Designing a minibinder for a Malassezia CoA-binding domain-containing protein

The target is a CoA-binding domain-containing protein from Malassezia.

Target sequence: MVSPAEQHAMHQFFRARQYAVVGASADRNKFGNKVLRWYIDRHLNVTPVHPSQSSIEGHMATKTLGDVMDQAPNPYEALTGVSIITPPSVSLKLLQDAISDKRISGFWLQPGAADALVVKWISEQPTDLQKKMIYSGPCILVEGDNLARMTGRL

Starting binder sequence: DEAEFLRRVLIAAEMSTEYYTDAVEELGVSVEEARRKFEKNAEAVIETLAEEARRAGVSEEELERLRRQMRRVFQAAWRLSLREVLERLARRRQ

Folding the sequences together gives this model.
């Protein structure tokens, strides 16, 4: 269903050893909270990223995505998978800033986080970087359990 | 599988809606501006989902029907979420 590069990204996302949720929310009715709790309920090592809140759902938050890897003890071996729940313009900026960070092994843009501009920008990247991107509609709340089991993470 | 695809459509509609109804509630963006941004984003997301269906073998005739169906789902999610936001905002002003 998805392109070969995105299919690769889906199959390898849960090989990461830690995770970040950009767009995390303290409001349990918001998807940024639901995605964070998806990781927490499965005992996956996850950090919420939020510009102003220091803690969400009992997990210490960082102000930036970069801080998640900066605080990790072995970030070049224990790579990071990033869930993105942000409007498309914010998603594009985040990807442009973070795409070259070798500590990140996967980006999962949740449904609605990528528009035509984001998709075009991804298509213009080298294939190796496109293979890190999930963006065409897959949702961790639907696909995550199966994909995590396929890698042995669950 | 058709049921899983429809779940993805519903979730996409709800998530896409939330970005823009949050802008109304939290940032004071006008409903009209938020609706315009939502509709542009919704069309892009719908086209991405339609392309997935095309790669899975759905005919062009079926794709046009599917696009219309997805638009209805997105608009329903928008109307419900916006109504809830506007009701909350009205309560805060009392």
């Amino acid at each position: 269903m998805v392109s070969p590069a995105e299919q690769h990204a889906m199959h390898q996302f849960f090989r990461a050893r830690q995770y970040a949720v950009v767009g995390a929310s303290a409001d349990r009715n918001k998807f940024g909270n639901k995605v964070l709790r998806w990781y927490i309920d499965r005992h996956l090592n996850v950090t919420p990223v939020h510009p102003s809140q220091s803690s969400i759902e009992g997990h210490m938050a960082t102000k930036t995505l970069g801080d998640v890897m900066d605080q990790a003890p072995n970030p070049y071996e224990a790579l990071t998978g990033v869930s993105i729940i942000t409007p498309p313009s914010v998603s594009l900026k985040l990807l442009q800033d973070a795409i070259s960070d070798k500590r990140i092994s996967g980006f999962w843009l949740q449904p609605g986080a990528a528009d035509a501009l984001v998709v075009k920008w991804i298509s213009e990247q080298p294939t190796d970087l496109q293979k890190k991107m999930i963006y065409s509609g897959p949702c961790i709340l639907v696909e995550g359990d199966n994909l995590a089991r396929m890698t042995g993470r669950l | 599988d058709e049921a899983e695809f429809l779940r993805r459509v519903l979730i996409a509609a709800e998530m896409s809606t939330e970005y823009y109804t949050d802008a109304v509630e939290e940032l004071g963006v006008s409903v009209e501006e938020a609706r315009r941004k939502f509709e542009k984003n919704a069309e892009a997301v719908i086209e991405t989902l339609a392309e997935e269906a095309r790669r899975a073998g759905v005919s062009e005739e079926e794709l046009e029907r599917l696009r219309r169906q997805m638009r209805r789902v997105f608009q329903a999610a928008w109307r419900l979420s916006l109504r809830e936001v506007l009701e909350r905002l009205a309560r805060r002003r009392q």

All structures and outcomes here are computed rather than measured, so real binding may differ.

Problem 1. In the binder's first helix, I11 rests against target C139. What does the replacement I11W do?

Solution. Predicted binding is far weaker, and the starting binder remains the parent sequence, the best design so far. The candidate has no reliable bound position, perhaps because tryptophan's double ring is too large for the space isoleucine fills.

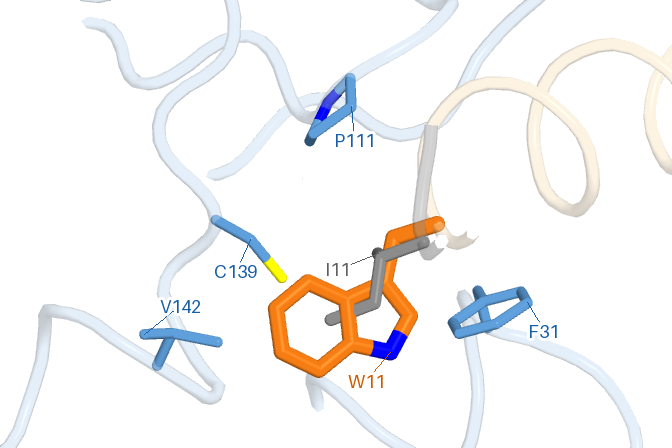
Close-up of I11W, with the old side chain in gray, the new one in orange and target F31, P111, C139 and V142 in blue. These views use one predicted model apiece and draw its polar contacts as dashes; the discussion ignores those that don't recur across predictions.

Problem 2. Binder R7, a turn earlier in that helix, only grazes target V142. How does R7A compare?

Solution. It scores about level with the parent sequence and is not kept. Alanine makes no lasting contact with the target, while binder R55 now meets target M1. The long, charged side chain at position 7 seems to contribute little.

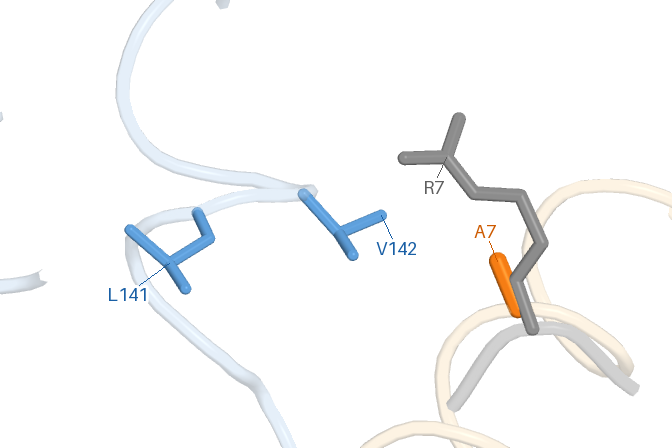
R7A beside target L141 and V142.

Problem 3. Binder D22, in the first helix, forms a salt bridge with target K30. Binder V45, in the second, lightly brushes target G112 and A114. What follows from D22Q+V45S?

Solution. The candidate scores far below the parent sequence and is dropped. It cannot be placed on the target with confidence. Neutral glutamine cannot form the salt bridge, and serine may weaken the binder's own hydrophobic packing, so either replacement could be responsible.

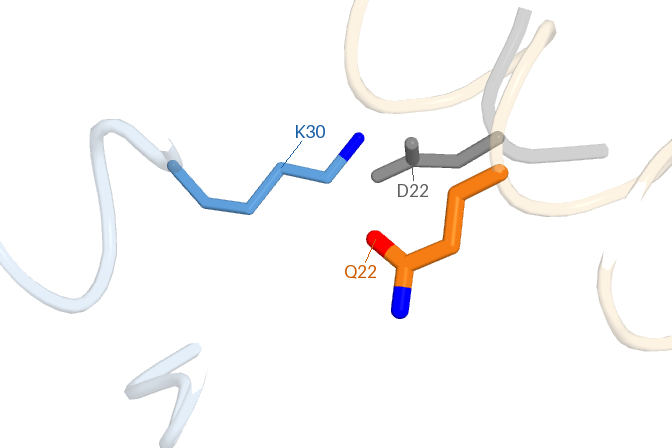
D22Q beside target K30.

Problem 4. Binder S16, in the first helix, makes marginal contact with target P111 and G112, and binder E52, in the second, lies against target M1. How does S16Q+E52L fare?

Solution. Predicted binding is weaker, so the parent sequence stands. Q16 only skims target G112, and L52 scarcely reaches target M1. Binder M15 gains contact with target I85, while binder E4 loses target V142. Glutamine may be too long for its site, or leucine may be a poor match for nearby polar groups.

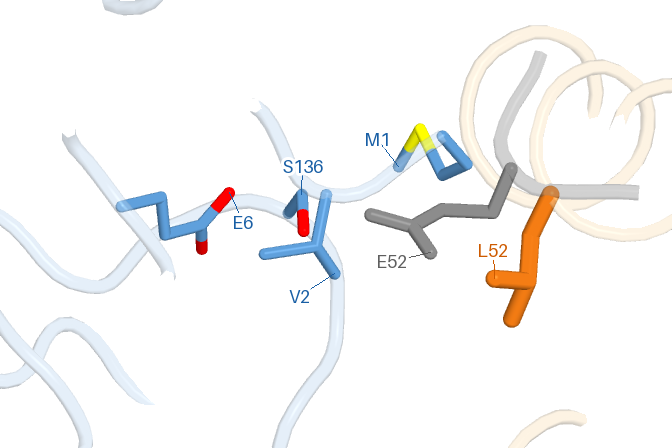
E52L with target M1, V2, E6 and S136.

Problem 5. The parent sequence still has E52 lying against target M1. What happens with E52N alone?

Solution. This candidate scores far above the parent sequence and takes its place. N52 contacts target M1 and V2, makes a backbone-to-backbone hydrogen bond with M1, and hydrogen bonds to both the backbone and side chain of target S136. Binder I11 and R55 gain target L141 and M1 respectively, while binder E4 loses target V142. The short, neutral amide can both donate and accept hydrogen bonds, which probably suits the space between the target's N-terminus and its S136 loop.

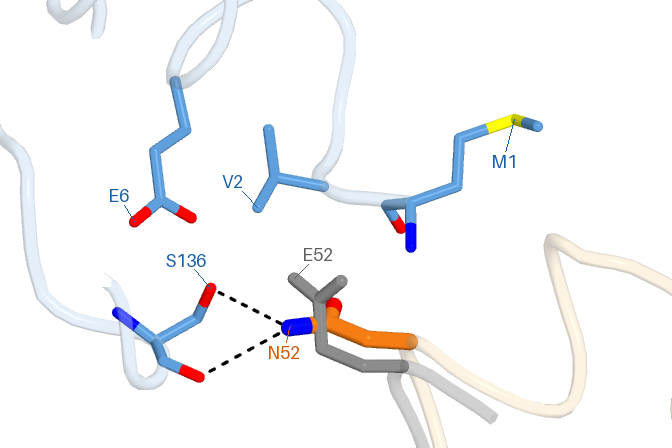
E52N with target M1, V2, E6 and S136.

Problem 6. Binder Y19, in the first helix, lies across target loop residues I85, T86, P87 and G112. Binder N41, in the second, hydrogen bonds to the backbone of that glycine. What is the effect of Y19M+N41S?

Solution. Predicted binding is much weaker, and neither replacement is kept. M19 no longer reaches target P87, and S41 loses the hydrogen bond, only grazing target G112 and A114. Among other shifts, the salt bridge from binder R8 to target E143 disappears. Losing the broad ring, the amide's reach or both probably accounts for the drop.

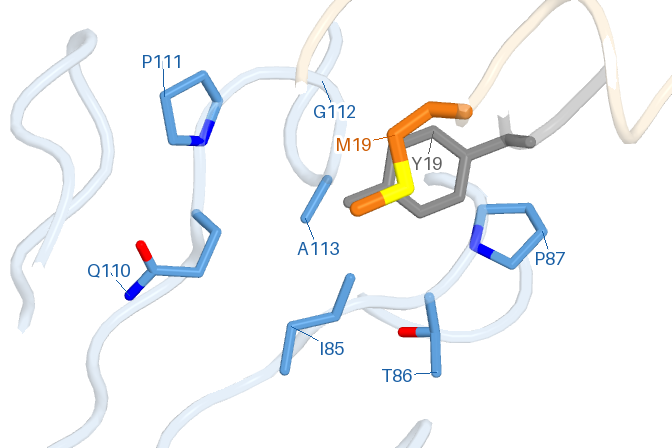
Y19M among target I85 to P87 and Q110 to A113.

Problem 7. Binder E14, in the first helix, touches target F31, and binder T48, in the second, touches target S136. Where does E14Y+T48N score?

Solution. It scores above the parent sequence, and both replacements are carried forward with E52N. Y14 and N48 keep the same partners, while binder I11 loses target L141. Tyrosine may suit the phenylalanine ring better than glutamate does, or asparagine may suit the polar serine loop, but the contacts do not show which helps.

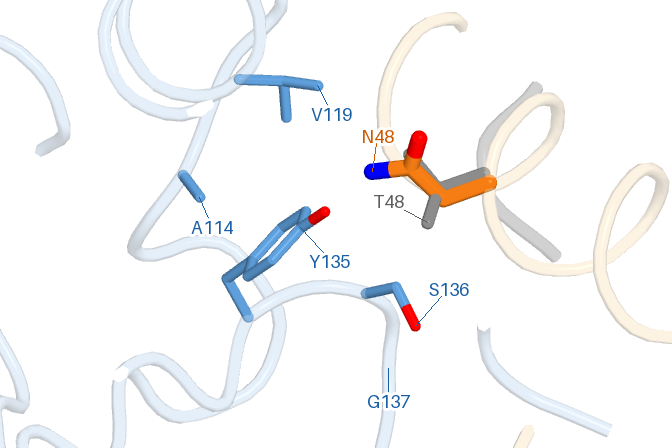
T48N with target A114, V119, Y135, S136 and G137.

Problem 8. In the first helix, binder R8 forms a salt bridge with target E143. What does R8K do?

Solution. Predicted binding is essentially unchanged, and the parent sequence keeps arginine. Lysine preserves the salt bridge, although binder I11 loses contact with target C139 and V142. Either positive side chain appears able to serve here.

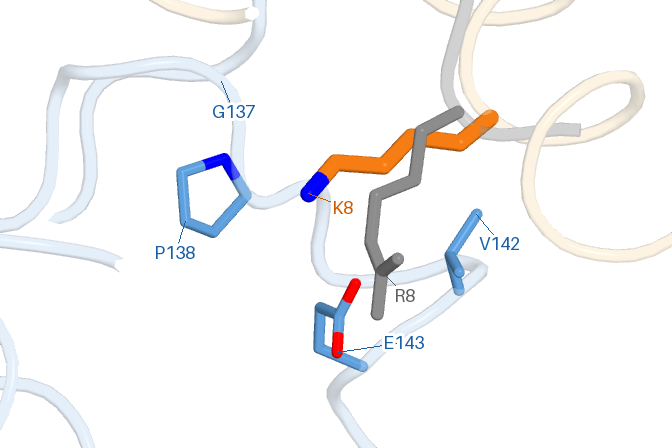
R8K with target G137, P138, V142 and E143.

Problem 9. Binder R55, in the second helix, leans on target M1 and S3. How does R55T compare?

Solution. The candidate scores below the parent sequence and is set aside. Threonine hydrogen bonds to the backbone of target M1 but gives up arginine's packing, and binder R88 is no longer near the like charge of target K30. Arginine's reach along the target's N-terminus seems to be worth more than these apparent gains.

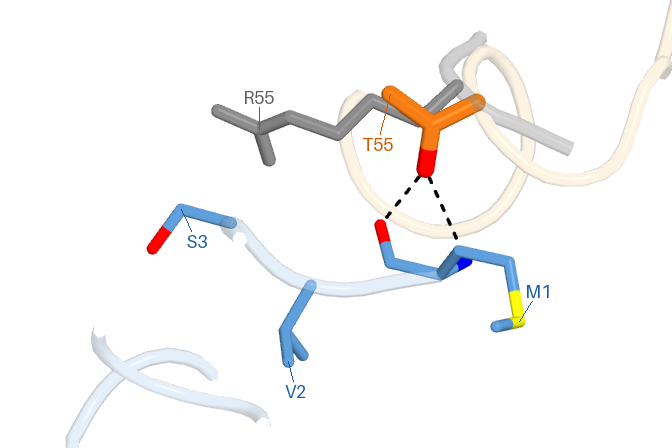
R55T beside target M1, V2 and S3.

Problem 10. Binder Y14 sits against target F31, while binder Y19 covers target I85, T86, P87, G112 and A113. What comes of Y14R+Y19E?

Solution. Far weaker predicted binding leaves the parent sequence in place. No dependable arrangement of the complex emerges. Both replacements put a charge where a ring meets uncharged surface, and the cost of shielding such charges from water is a plausible cause.

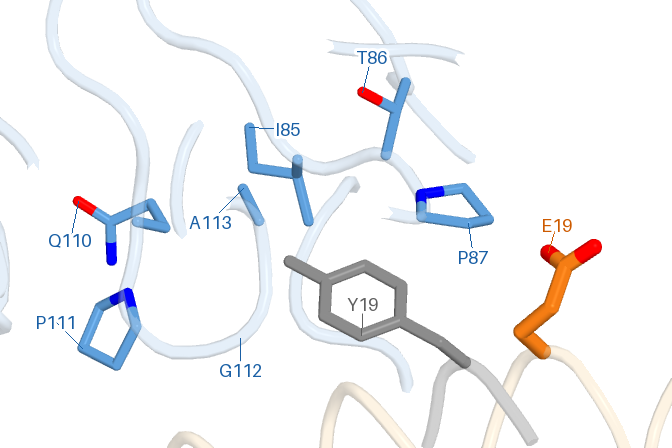
Y19E among target I85 to P87 and Q110 to A113.

Problem 11. With binder Y14 still against target F31, what does Y14M do on its own?

Solution. The two designs score about the same, and tyrosine stays. Methionine also contacts target F31, while binder I11 loses target V142. This suggests that a flexible hydrophobic side chain can stand in for the ring at position 14.

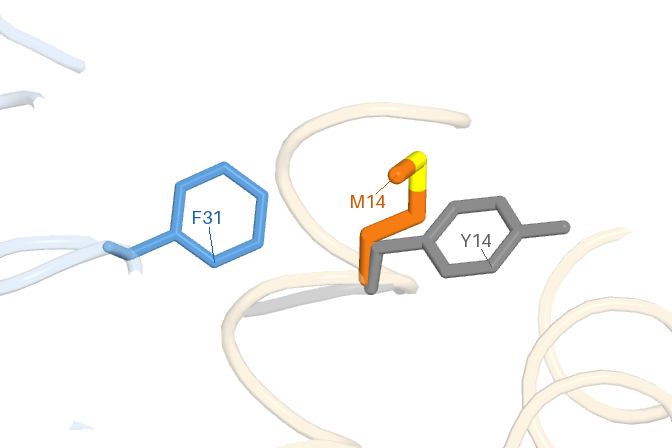
Y14M beside target F31.

Problem 12. Binder S16 is only just in contact with target P111 and G112. How does S16V fare?

Solution. Predicted binding hardly changes, so serine is retained. Valine touches the same residues just as lightly. Binder Y19 gains a hydrogen bond to the backbone of target T86, but binder I11 loses target C139 and V142, and binder A44 loses target D115. These shifts may offset one another.

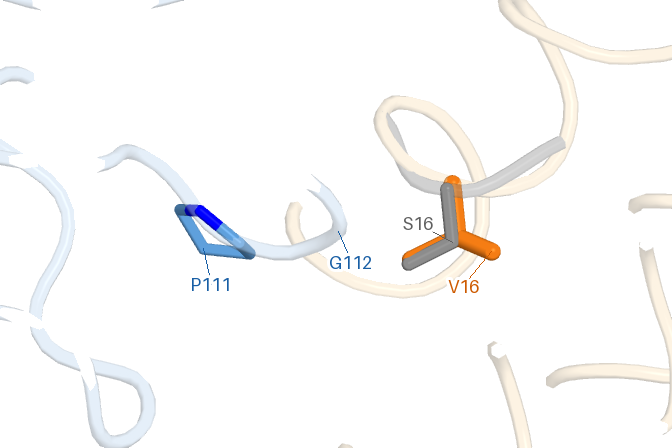
S16V beside target P111 and G112.

Problem 13. Binder E18, in the first helix, lies along target K30 and F31 and hydrogen bonds to the F31 backbone. Binder L49, in the second, skims target S136 and G137. What is the result of E18D+L49N?

Solution. The pair scores far below the parent sequence and is discarded. D18 loses the hydrogen bond and only brushes target N29, K30 and F31, while N49 grazes target S136. Binder I11 also loses target C139 and V142. Aspartate keeps the charge but is one carbon shorter, so reach probably matters, though removing leucine may also disturb the binder's fold.

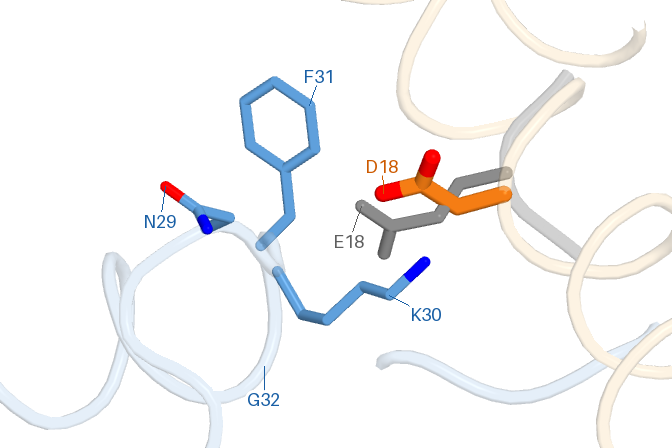
E18D with target N29, K30, F31 and G32.

Problem 14. Binder R8 pairs with the charge of target E143, and binder Y19 spans the target loops around T86 and G112. What happens with R8Y+Y19N?

Solution. Predicted binding is far weaker, and the parent sequence is unchanged. Y8 touches target G137 and E143, with a hydrogen bond in place of the salt bridge. N19 touches target P87 and hydrogen bonds to the target's G112 backbone, but covers much less surface. Binder N41 and N52 lose their hydrogen bonds to target G112 and M1 respectively. The new bonds apparently cannot make up for the combined losses.

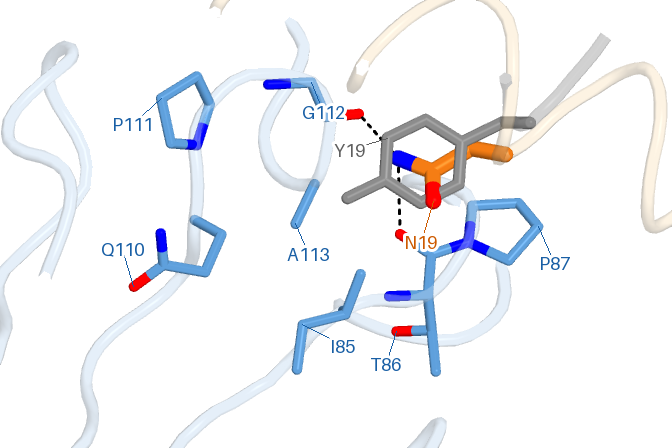
Y19N among target I85 to P87 and Q110 to A113.

Problem 15. In the second helix, binder A44 meets target D115 and A116. Where does A44V score?

Solution. It comes out about even with the parent sequence and is not adopted. Valine meets the same residues, suggesting that there is room for a little more bulk but no benefit from it.

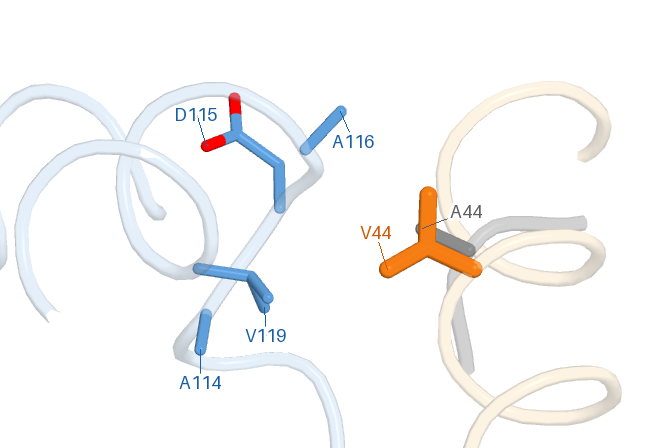
A44V with target A114, D115, A116 and V119.

Problem 16. Binder I11 contacts target C139 and V142, and binder M15, a turn further along, nestles against target F31, Q110 and P111. What does I11M+M15V do?

Solution. The candidate scores far below the parent sequence and goes no further. Its position on the target is too uncertain for contacts to be read. Valine may be too short to span the site that M15 fills, and a longer side chain at position 11 may add crowding.

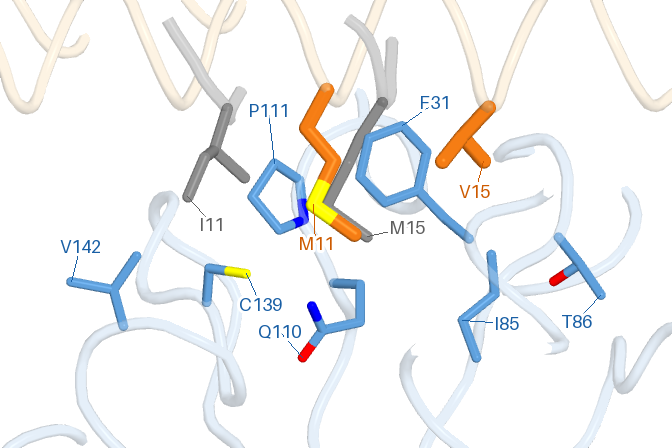
I11M+M15V with target residues including F31, Q110, P111, C139 and V142.

Problem 17. Binder A12, in the first helix, sits against target P111. Binder E18 touches target K30 and F31 and hydrogen bonds to the latter's backbone. How does A12M+E18D compare?

Solution. Predicted binding is much weaker, so the parent sequence holds. M12 touches target P111 and G137, while D18 keeps target F31 without the hydrogen bond. Binder R8 gains target V142, and binder I11 loses both that residue and target C139. Both candidates with E18D lose the same backbone bond, which points toward a need for glutamate's length, although neither isolates the replacement.

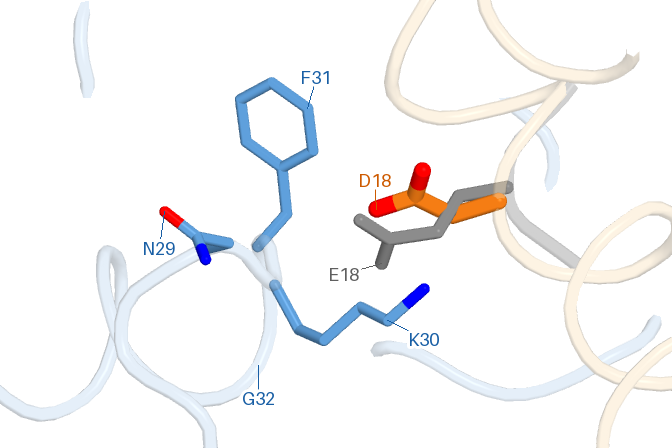
E18D beside target N29 to G32.

Problem 18. Binder I11 rests on target C139 and V142. What is the effect of I11V?

Solution. The candidate scores about the same as the parent sequence, which keeps isoleucine. Valine holds the same contacts, and binder R7 gains a hydrogen bond to the backbone of target L141. A compact, branched hydrophobic side chain seems sufficient here.

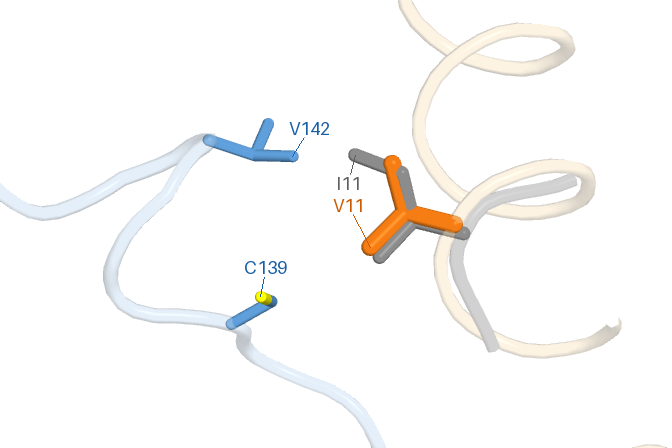
I11V beside target C139 and V142.

The best design overall carries E14Y+T48N+E52N. It scores far above the starting binder, and its interface is predicted with confidence.

Final binder sequence: DEAEFLRRVLIAAYMSTEYYTDAVEELGVSVEEARRKFEKNAEAVIENLAENARRAGVSEEELERLRRQMRRVFQAAWRLSLREVLERLARRRQ

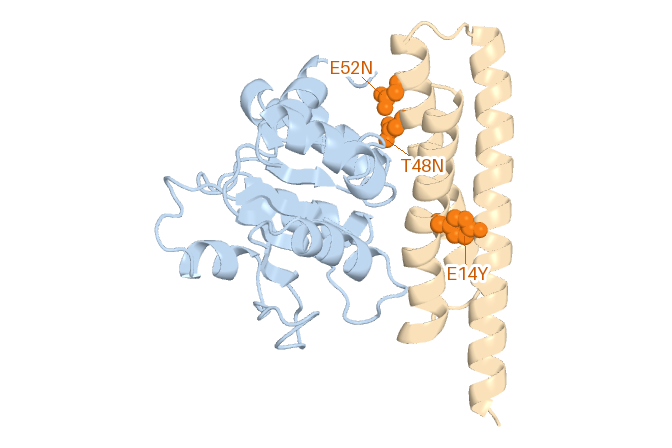
The whole final complex, with the target in pale blue, the binder in pale orange and the side chains from E14Y+T48N+E52N as orange spheres.

The predictions favor a binder whose second helix offers neutral polar side chains to the target's loops. The clearest case is N52, which links target M1 and S136. Binder N41 bonds to the target's G112 backbone and binder N48 meets target S136, though neither is tested alone. At binder position 55, long arginine is favored over threonine against the target's N-terminus.

Along the first helix, the predictions favor hydrophobic side chains of fitting size: isoleucine or valine at 11 against target C139 and V142, and tyrosine or methionine at 14 against target F31. Arginine and lysine at 8 serve about equally opposite target E143. Paired replacements suggest, less firmly, keeping binder M15 and Y19 against the target's Q110 to A113 loop, binder E18 within reach of the target's F31 backbone, and binder D22 opposite target K30.

The modest replacements tried alone at binder positions 7, 16 and 44 make little predicted difference. The predictions argue against tryptophan at 11 and, with the caution due to paired replacements, against shortening M15 or E18, removing the ring at 19 or neutralizing D22.